Student: The target is small ribosomal subunit protein bS6m, with this sequence: MPRYELALILKAMKRPETAAALKRTIEALMDRGAVVRNLENLGERALPYKMSAHSQRHNRGGYFLVDFYAPTTTVESMMEYLSRDIDVIRPNIIKHPLTQEVKECEGIVPIPLEEKLYFAKKRK

The starting minibinder is: SEYTARLIPLIYQKIMKIISLLDKARRKMKSGSLSVSDVNEINREFKELQRIIVALLKAGAEDSLTRFHIKTGMKEHEKMMQELRDILNQ

In silico complex, binder last:
């Protein structure tokens, strides 16, 4: 099973509500076939910019890392689940390890781009 | 470190700028005014964001918070590149 890490920002909440949200998150992972290895609390911190989630803007949040193994199909299902949780500001799931082999970004380099933009100019 | 601490805000500055450029590109695509120059500007910002992320990786991202920001930056970069691809395929 591939290994993933969930980078999770929760609403700034009191400890019981935060613990409940984390419990739901861990249970949702396990229900989808994940094996949770570790949960790390990075603390409540100022967000790097004001983030909107579920029709609210936030200046602060609780930062967590969840390390887990799961089938590749779990990632999409888990992201959908987290997007619906009103206590979650930002979820990101990244395949582990972080690759030091990050390929150079070439941008969106297209033969189709020139053709697409040419046709867009002709449309009136 | 002081070097790492300076790079992390730059990731988020680039993310916010790219989000703004993508919103503008979407509007321009709908109106038929999106240009190659507009796309080139966005691609330049994608490359710069990746350069910052790679610099953090090379600086030794051993603490968990720095790893969090690197992972966030990498995932947001991937999502925003797909968003531009989606805009251009409309």
């Amino acid at each position: 099973m591939p290994r993933y890490e969930l980078a999770l920002i929760l609403k700034a909440m009191k400890r019981p509500e935060t613990a409940a949200a984390l419990k739901r998150t861990i249970e949702a992972l396990m229900d989808r076939g994940a094996v949770v290895r570790n949960l790390e609390n990075l603390g409540e911190r100022a967000l790097p910019y004001k983030m909107s989630a579920h029709s609210q803007r936030h200046n602060r949040g609780g930062y967590f890392l969840v390390d887990f193994y799961a089938p590749t199909t779990t990632v999409e299902s888990m992201m959908e689940y987290l997007s619906r949780d009103i206590d979650v500001i930002r979820p990101n799931i990244i395949k582990h390890p972080l690759t030091q082999e990050v390929k150079e970004c070439e941008g969106i380099v297209p033969i189709p781009l020139e053709e697409k933009l040419y046709f867009a100019k002709k449309r009136k | 470190s002081e070097y790492t601490a300076r790079l992390i805000p730059l990731i988020y500055q680039k993310i916010m700028k790219i989000i703004s450029l993508l919103d503008k590109a979407r509007r321009k695509m709908k109106s038929g005014s999106l240009s190659v120059s507009d796309v080139n500007e966005i691609n330049r910002e994608f490359k710069e964001l990746q350069r910052i992320i790679v610099a953090l990786l090379k600086a030794g991202a051993e603490d968990s918070l720095t790893r969090f920001h690197i992972k966030t930056g990498m995932k947001e970069h991937e999502k925003m590149m797909q968003e531009l691809r989606d805009i251009l395929n409309q």

All the structures and binding outcomes we discuss are computed by a model, and none is measured. What does the binder mutation K71V do?

Tutor: It is predicted to strengthen binding greatly, and this mutant becomes the baseline. On the binder's third helix, K71 lies against target E5, I94 and L98 and forms a salt bridge with E5. Valine gives up that bridge and L98, but keeps touching E5 and I94 and adds target A7. Nearby, binder R67 gains target L65, binder F68 gains target F64, and binder M74 trades target L98 for I94. A compact nonpolar side chain probably lets the helix settle against the target's strands.

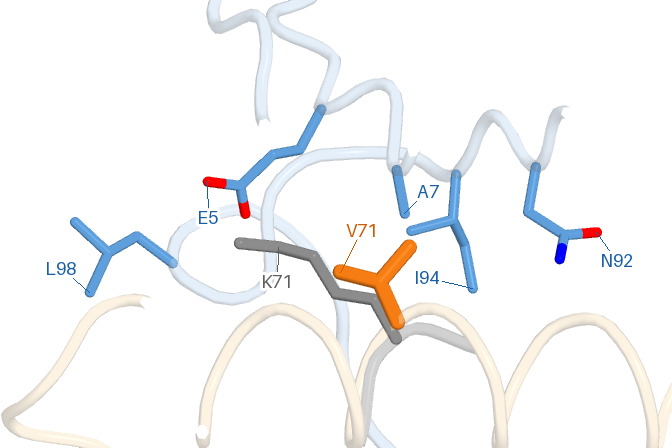
K71V beside target E5, A7, N92, I94 and L98, with the old side chain gray, the new one orange and target residues blue. Dashes in these pictures mark polar contacts in a single prediction; only those that persist from model to model count as bonds in the text.

Student: With V71 in place, what about H77M?

Tutor: That mutant ranks far worse, so H77 stays. The histidine, also on helix 3, rests against target C105, whereas methionine meets target V109 and the binder shifts position. On helix 2, binder N43 loses its contact with target G107 and its hydrogen bond to the I108 backbone, and binder K47 loses target E106. Histidine seems to help keep the binder aligned with this long target loop.

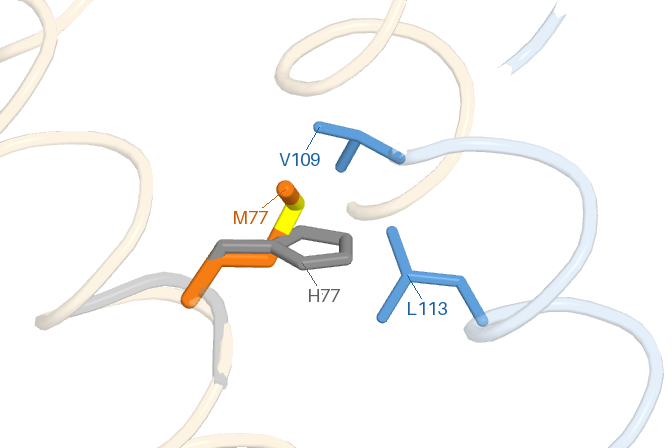
H77M near target V109 and L113, with the old binder overlaid on the new pose.

Student: How does V71R compare with the baseline?

Tutor: It is predicted to bind worse, and valine is kept. Arginine restores the salt bridge with target E5 and touches I94 and P97, but it lacks the A7 contact, and binder R67 no longer rests on target L65. Both long, positive residues trail valine, which suggests that a close nonpolar fit is worth more here than a charge pair.

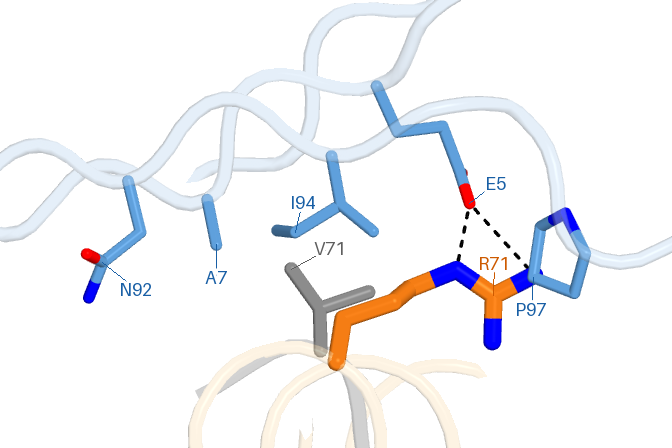
V71R with target E5, A7, N92, I94 and P97.

Student: What happens with Y12R, on the first helix?

Tutor: Predicted binding is reduced, so the baseline keeps Y12. Either side chain touches P48 in a target loop, but with arginine, neighbouring binder M16 loses its contact with target Y49. Aromatic rings often stack well on proline, and tyrosine may support this small patch better than a flexible, charged chain does.

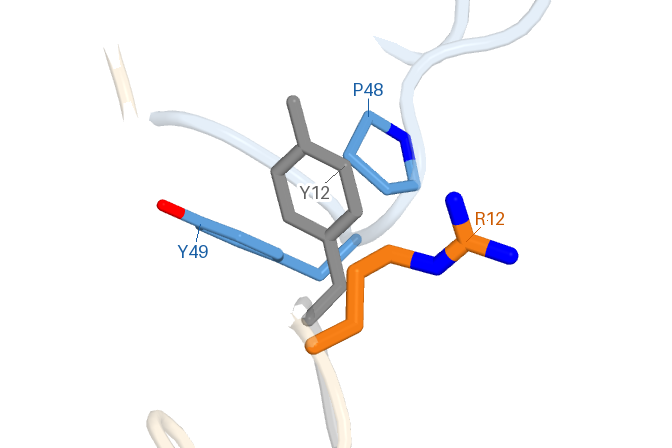
Y12R beside target P48 and Y49.

Student: And Q50H, on the second helix?

Tutor: This mutant ranks better, and H50 joins V71 in the baseline. Glutamine hydrogen bonds to the backbone of target K103 and C105 while lying against E104 and C105. Histidine keeps all of that except the bond to C105, and binder R67 picks up target H96. The rigid ring may suit this loop, but the contacts don't clearly explain the gain.

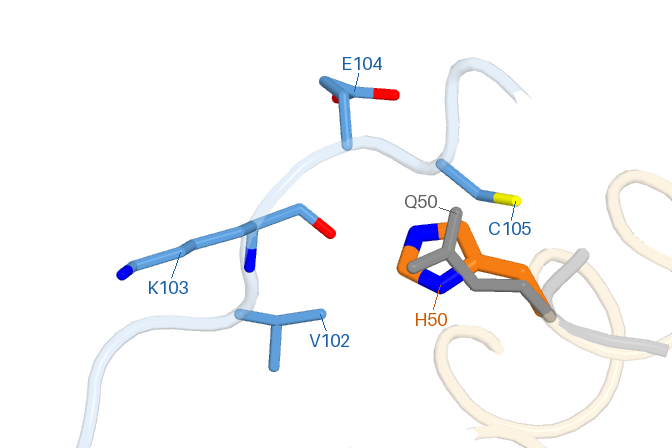
Q50H along target V102, K103, E104 and C105.

Student: What does K47S do to that new baseline?

Tutor: It is predicted to weaken binding and is not carried forward. One helical turn from binder H50, the lysine stretches along target C105 and E106. Serine only grazes C105, so it is probably too small to cover this part of the loop.

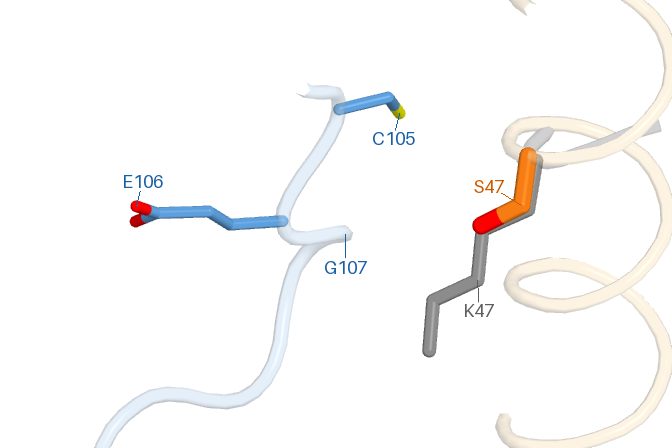
K47S with target C105, E106 and G107.

Student: How does L57P fare?

Tutor: The mutant is predicted to bind worse, so leucine stays. Toward the end of helix 2, L57 touches target P97 and V102, while proline makes no lasting contact. Binder H50 also loses target E104, and binder R67 loses target H96 and P97, although binder Y12 gains target Y49. Proline removes nonpolar reach and tends to distort helices, and either effect could contribute.

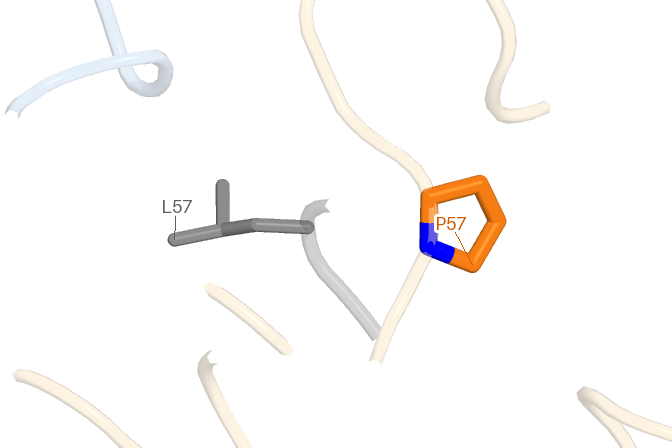
L57P with the old binder overlaid on the new pose and no target residue near enough to draw.

Student: What if the histidine at 50 becomes asparagine, H50N?

Tutor: Predicted binding is essentially unchanged, and the baseline retains H50. Asparagine preserves the hydrogen bond to the target K103 backbone and the contact with C105, but lets go of E104. That last contact appears dispensable.

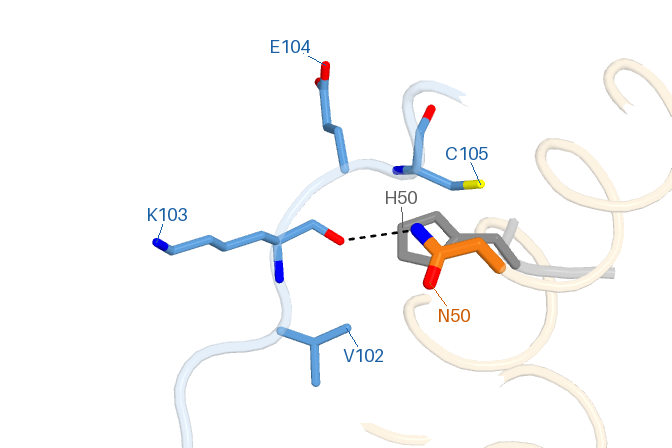
H50N beside target V102, K103, E104 and C105.

Student: What is the outcome of F68P?

Tutor: Predicted binding is greatly reduced, and F68 remains. From helix 3, the phenylalanine nestles among target A7, L8, I9, L42, Y63, F64 and L65, a broad hydrophobic patch on the strands. The proline mutant cannot be placed reliably on the target, so its contacts are unknown. Losing the ring probably leaves that patch uncovered, and proline may also bend the helix; this mutation cannot separate the two.

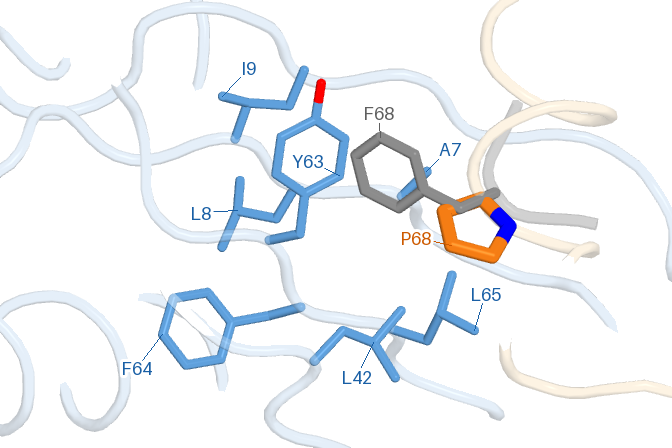
F68P with target A7, L8, I9, L42, Y63, F64 and L65.

Student: Further along that helix, what does K75G do?

Tutor: It is predicted to strengthen binding, so the baseline now carries G75 along with H50 and V71. Lysine leans on target N92, whereas glycine only brushes N92 and I94. The backbone of binder E76 now hydrogen bonds to target N92, binder L65 meets target Y63, and binder Y12 meets target Y49. In exchange, binder E76 loses its salt bridge with target R90, and binder R67 leaves target H96 and P97. Removing the side chain may let the helix approach the strand more closely, despite glycine's usual cost to helix stability.

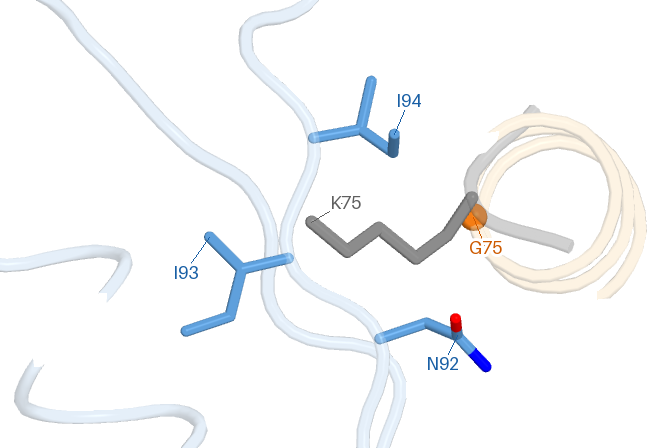
K75G facing target N92, I93 and I94.

Student: How does H50N do with G75 present?

Tutor: Again it ranks about level with the baseline, which keeps histidine. As before, asparagine holds the target K103 backbone and touches C105 without resting on E104. Glutamine also makes the K103 bond, though, so that bond alone can't account for the ranking at this position.

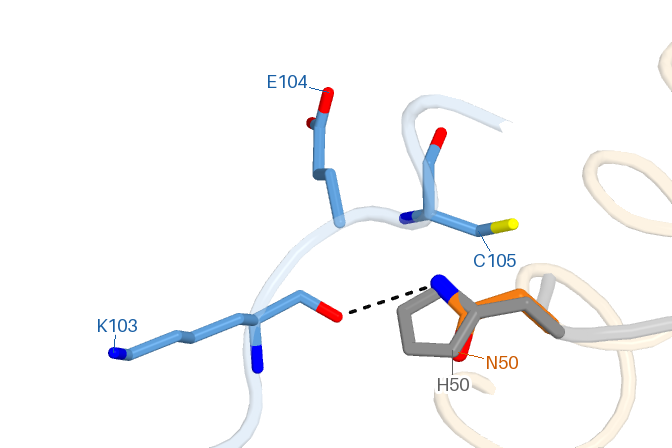
H50N with target K103, E104 and C105.

Student: What about N89M, near the binder's C terminus?

Tutor: It makes no real difference to predicted binding and is not kept. In this loop, asparagine and methionine alike only skim K116 on a target helix. The added nonpolar surface seems to find little to bury itself against.

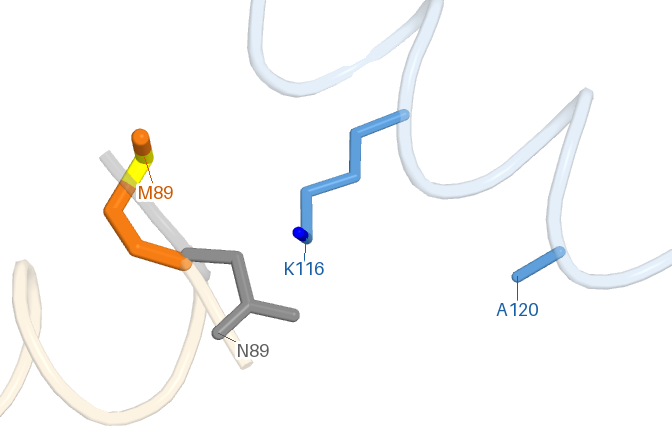
N89M near target K116 and A120.

Student: And L34K?

Tutor: This mutant is predicted to bind about as well as the baseline, so L34 stays. In the loop between the binder's first two helices, leucine has only glancing contact with target L117 and K121, and lysine has no persistent contact. There is apparently little to lose here.

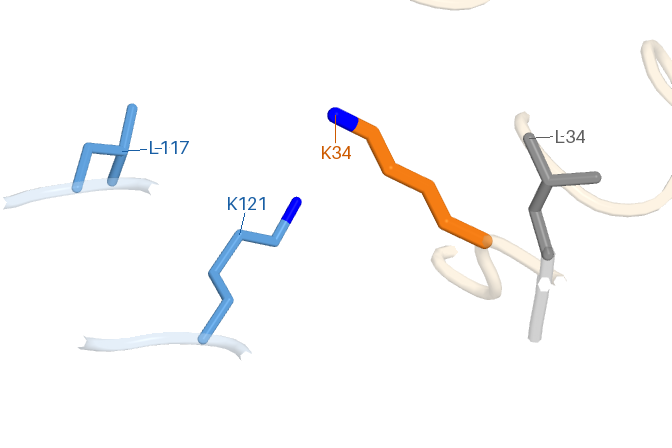
L34K near target L117 and K121.

Student: In the same loop, what does G32N do?

Tutor: Predicted binding holds steady, and glycine is retained. A faint contact with target K121 gives way to a faint one with K124. Asparagine could form hydrogen bonds, but it appears to gain no firm partner at this edge of the interface.

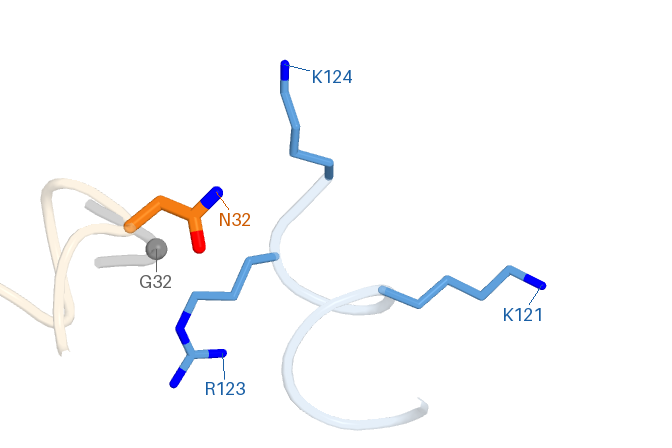
G32N with target K121, R123 and K124.

Student: How does M81K rank?

Tutor: About the same, leaving the baseline as it is. M81, on helix 3, lies across target C105, G107 and I108. Lysine keeps only I108, while binder R67 regains target P97. The hydrocarbon part of lysine may stand in for some of the methionine.

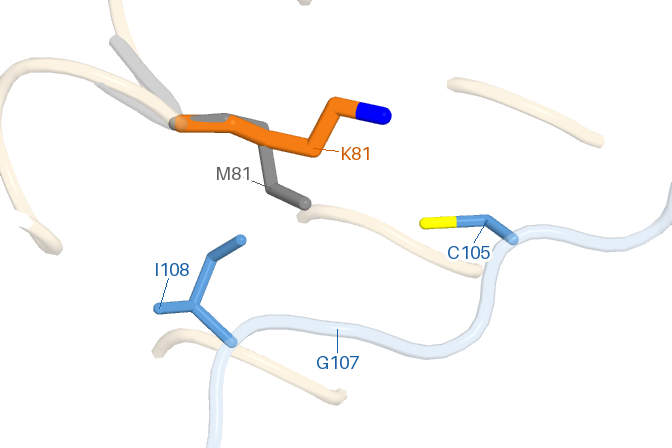
M81K beside target C105, G107 and I108.

Student: What about the same exchange on helix 1, M29K?

Tutor: Predicted binding is effectively unchanged, and M29 is kept. Methionine rests on A120 in a target helix, and lysine has no settled contact with the target. That suggests the A120 contact contributes little.

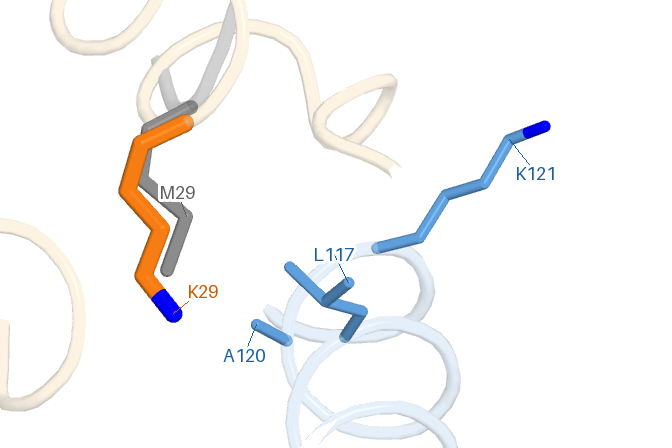
M29K near target L117, A120 and K121.

Student: What happens with S64H?

Tutor: The mutant ranks on a par with the baseline, so serine remains. Near the start of helix 3, S64 hydrogen bonds to target E40. Histidine loses the bond and instead lies against target E40 and L65, so the added packing may offset the lost polar interaction.

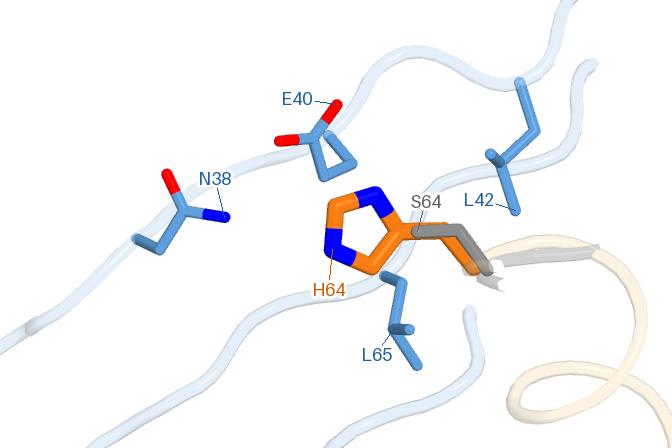
S64H with target N38, E40, L42 and L65.

Student: And K47V?

Tutor: It is predicted to bind about equally well, and the baseline keeps K47. Valine touches target C105 and E106 just as lysine does. Since serine loses that packing and ranks worse, while uncharged valine holds level, covering the loop seems to matter more than positive charge.

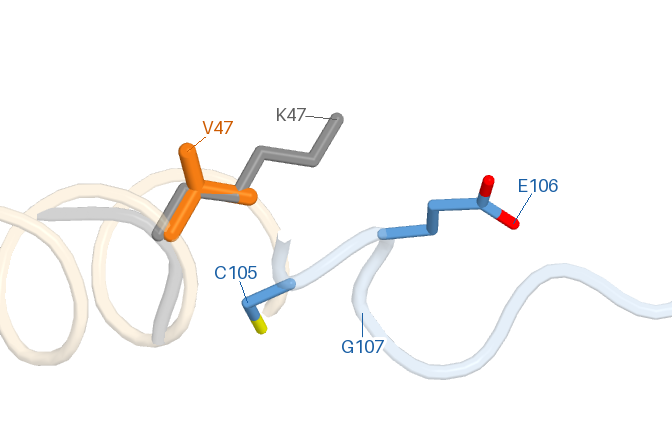
K47V beside target C105, E106 and G107.

Student: Which design ranks best overall?

Tutor: The one carrying Q50H, K71V and K75G. It is predicted to bind far better than the start, and its interface is modelled with confidence. Its sequence is: SEYTARLIPLIYQKIMKIISLLDKARRKMKSGSLSVSDVNEINREFKELHRIIVALLKAGAEDSLTRFHIVTGMGEHEKMMQELRDILNQ

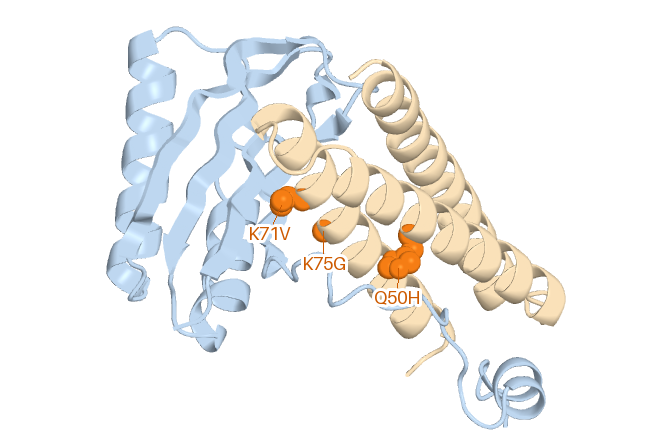
The whole final complex, with the target pale blue, the binder pale orange and the changes Q50H, K71V and K75G marked by orange spheres.

Student: So what does this target want from a binder?

Tutor: The predictions favor a helix set closely against the target's strands. Binder F68 supplies a large aromatic ring for the hydrophobic patch around target A7, I9 and Y63. On the same face, position 71 does better with compact valine than with lysine or arginine, and position 75, opposite target N92, does better with glycine than lysine.

They also favor a hold on the target loop from K103 to I108. That means histidine or asparagine at binder position 50 to bond with its backbone, enough side chain at 47 to cover target C105 and E106, and histidine at 77. Binder N43 bonds to this loop too, though no mutant tests it directly. Tyrosine at binder position 12 suits target P48 and Y49.

Binder positions 29, 32, 34, 64, 81 and 89 each tolerate the one substitution tried. The predictions argue against proline at helical positions 57 and 68, methionine at 77, serine at 47, arginine at 12, and long positive side chains at 71 and 75, even where one offers a salt bridge.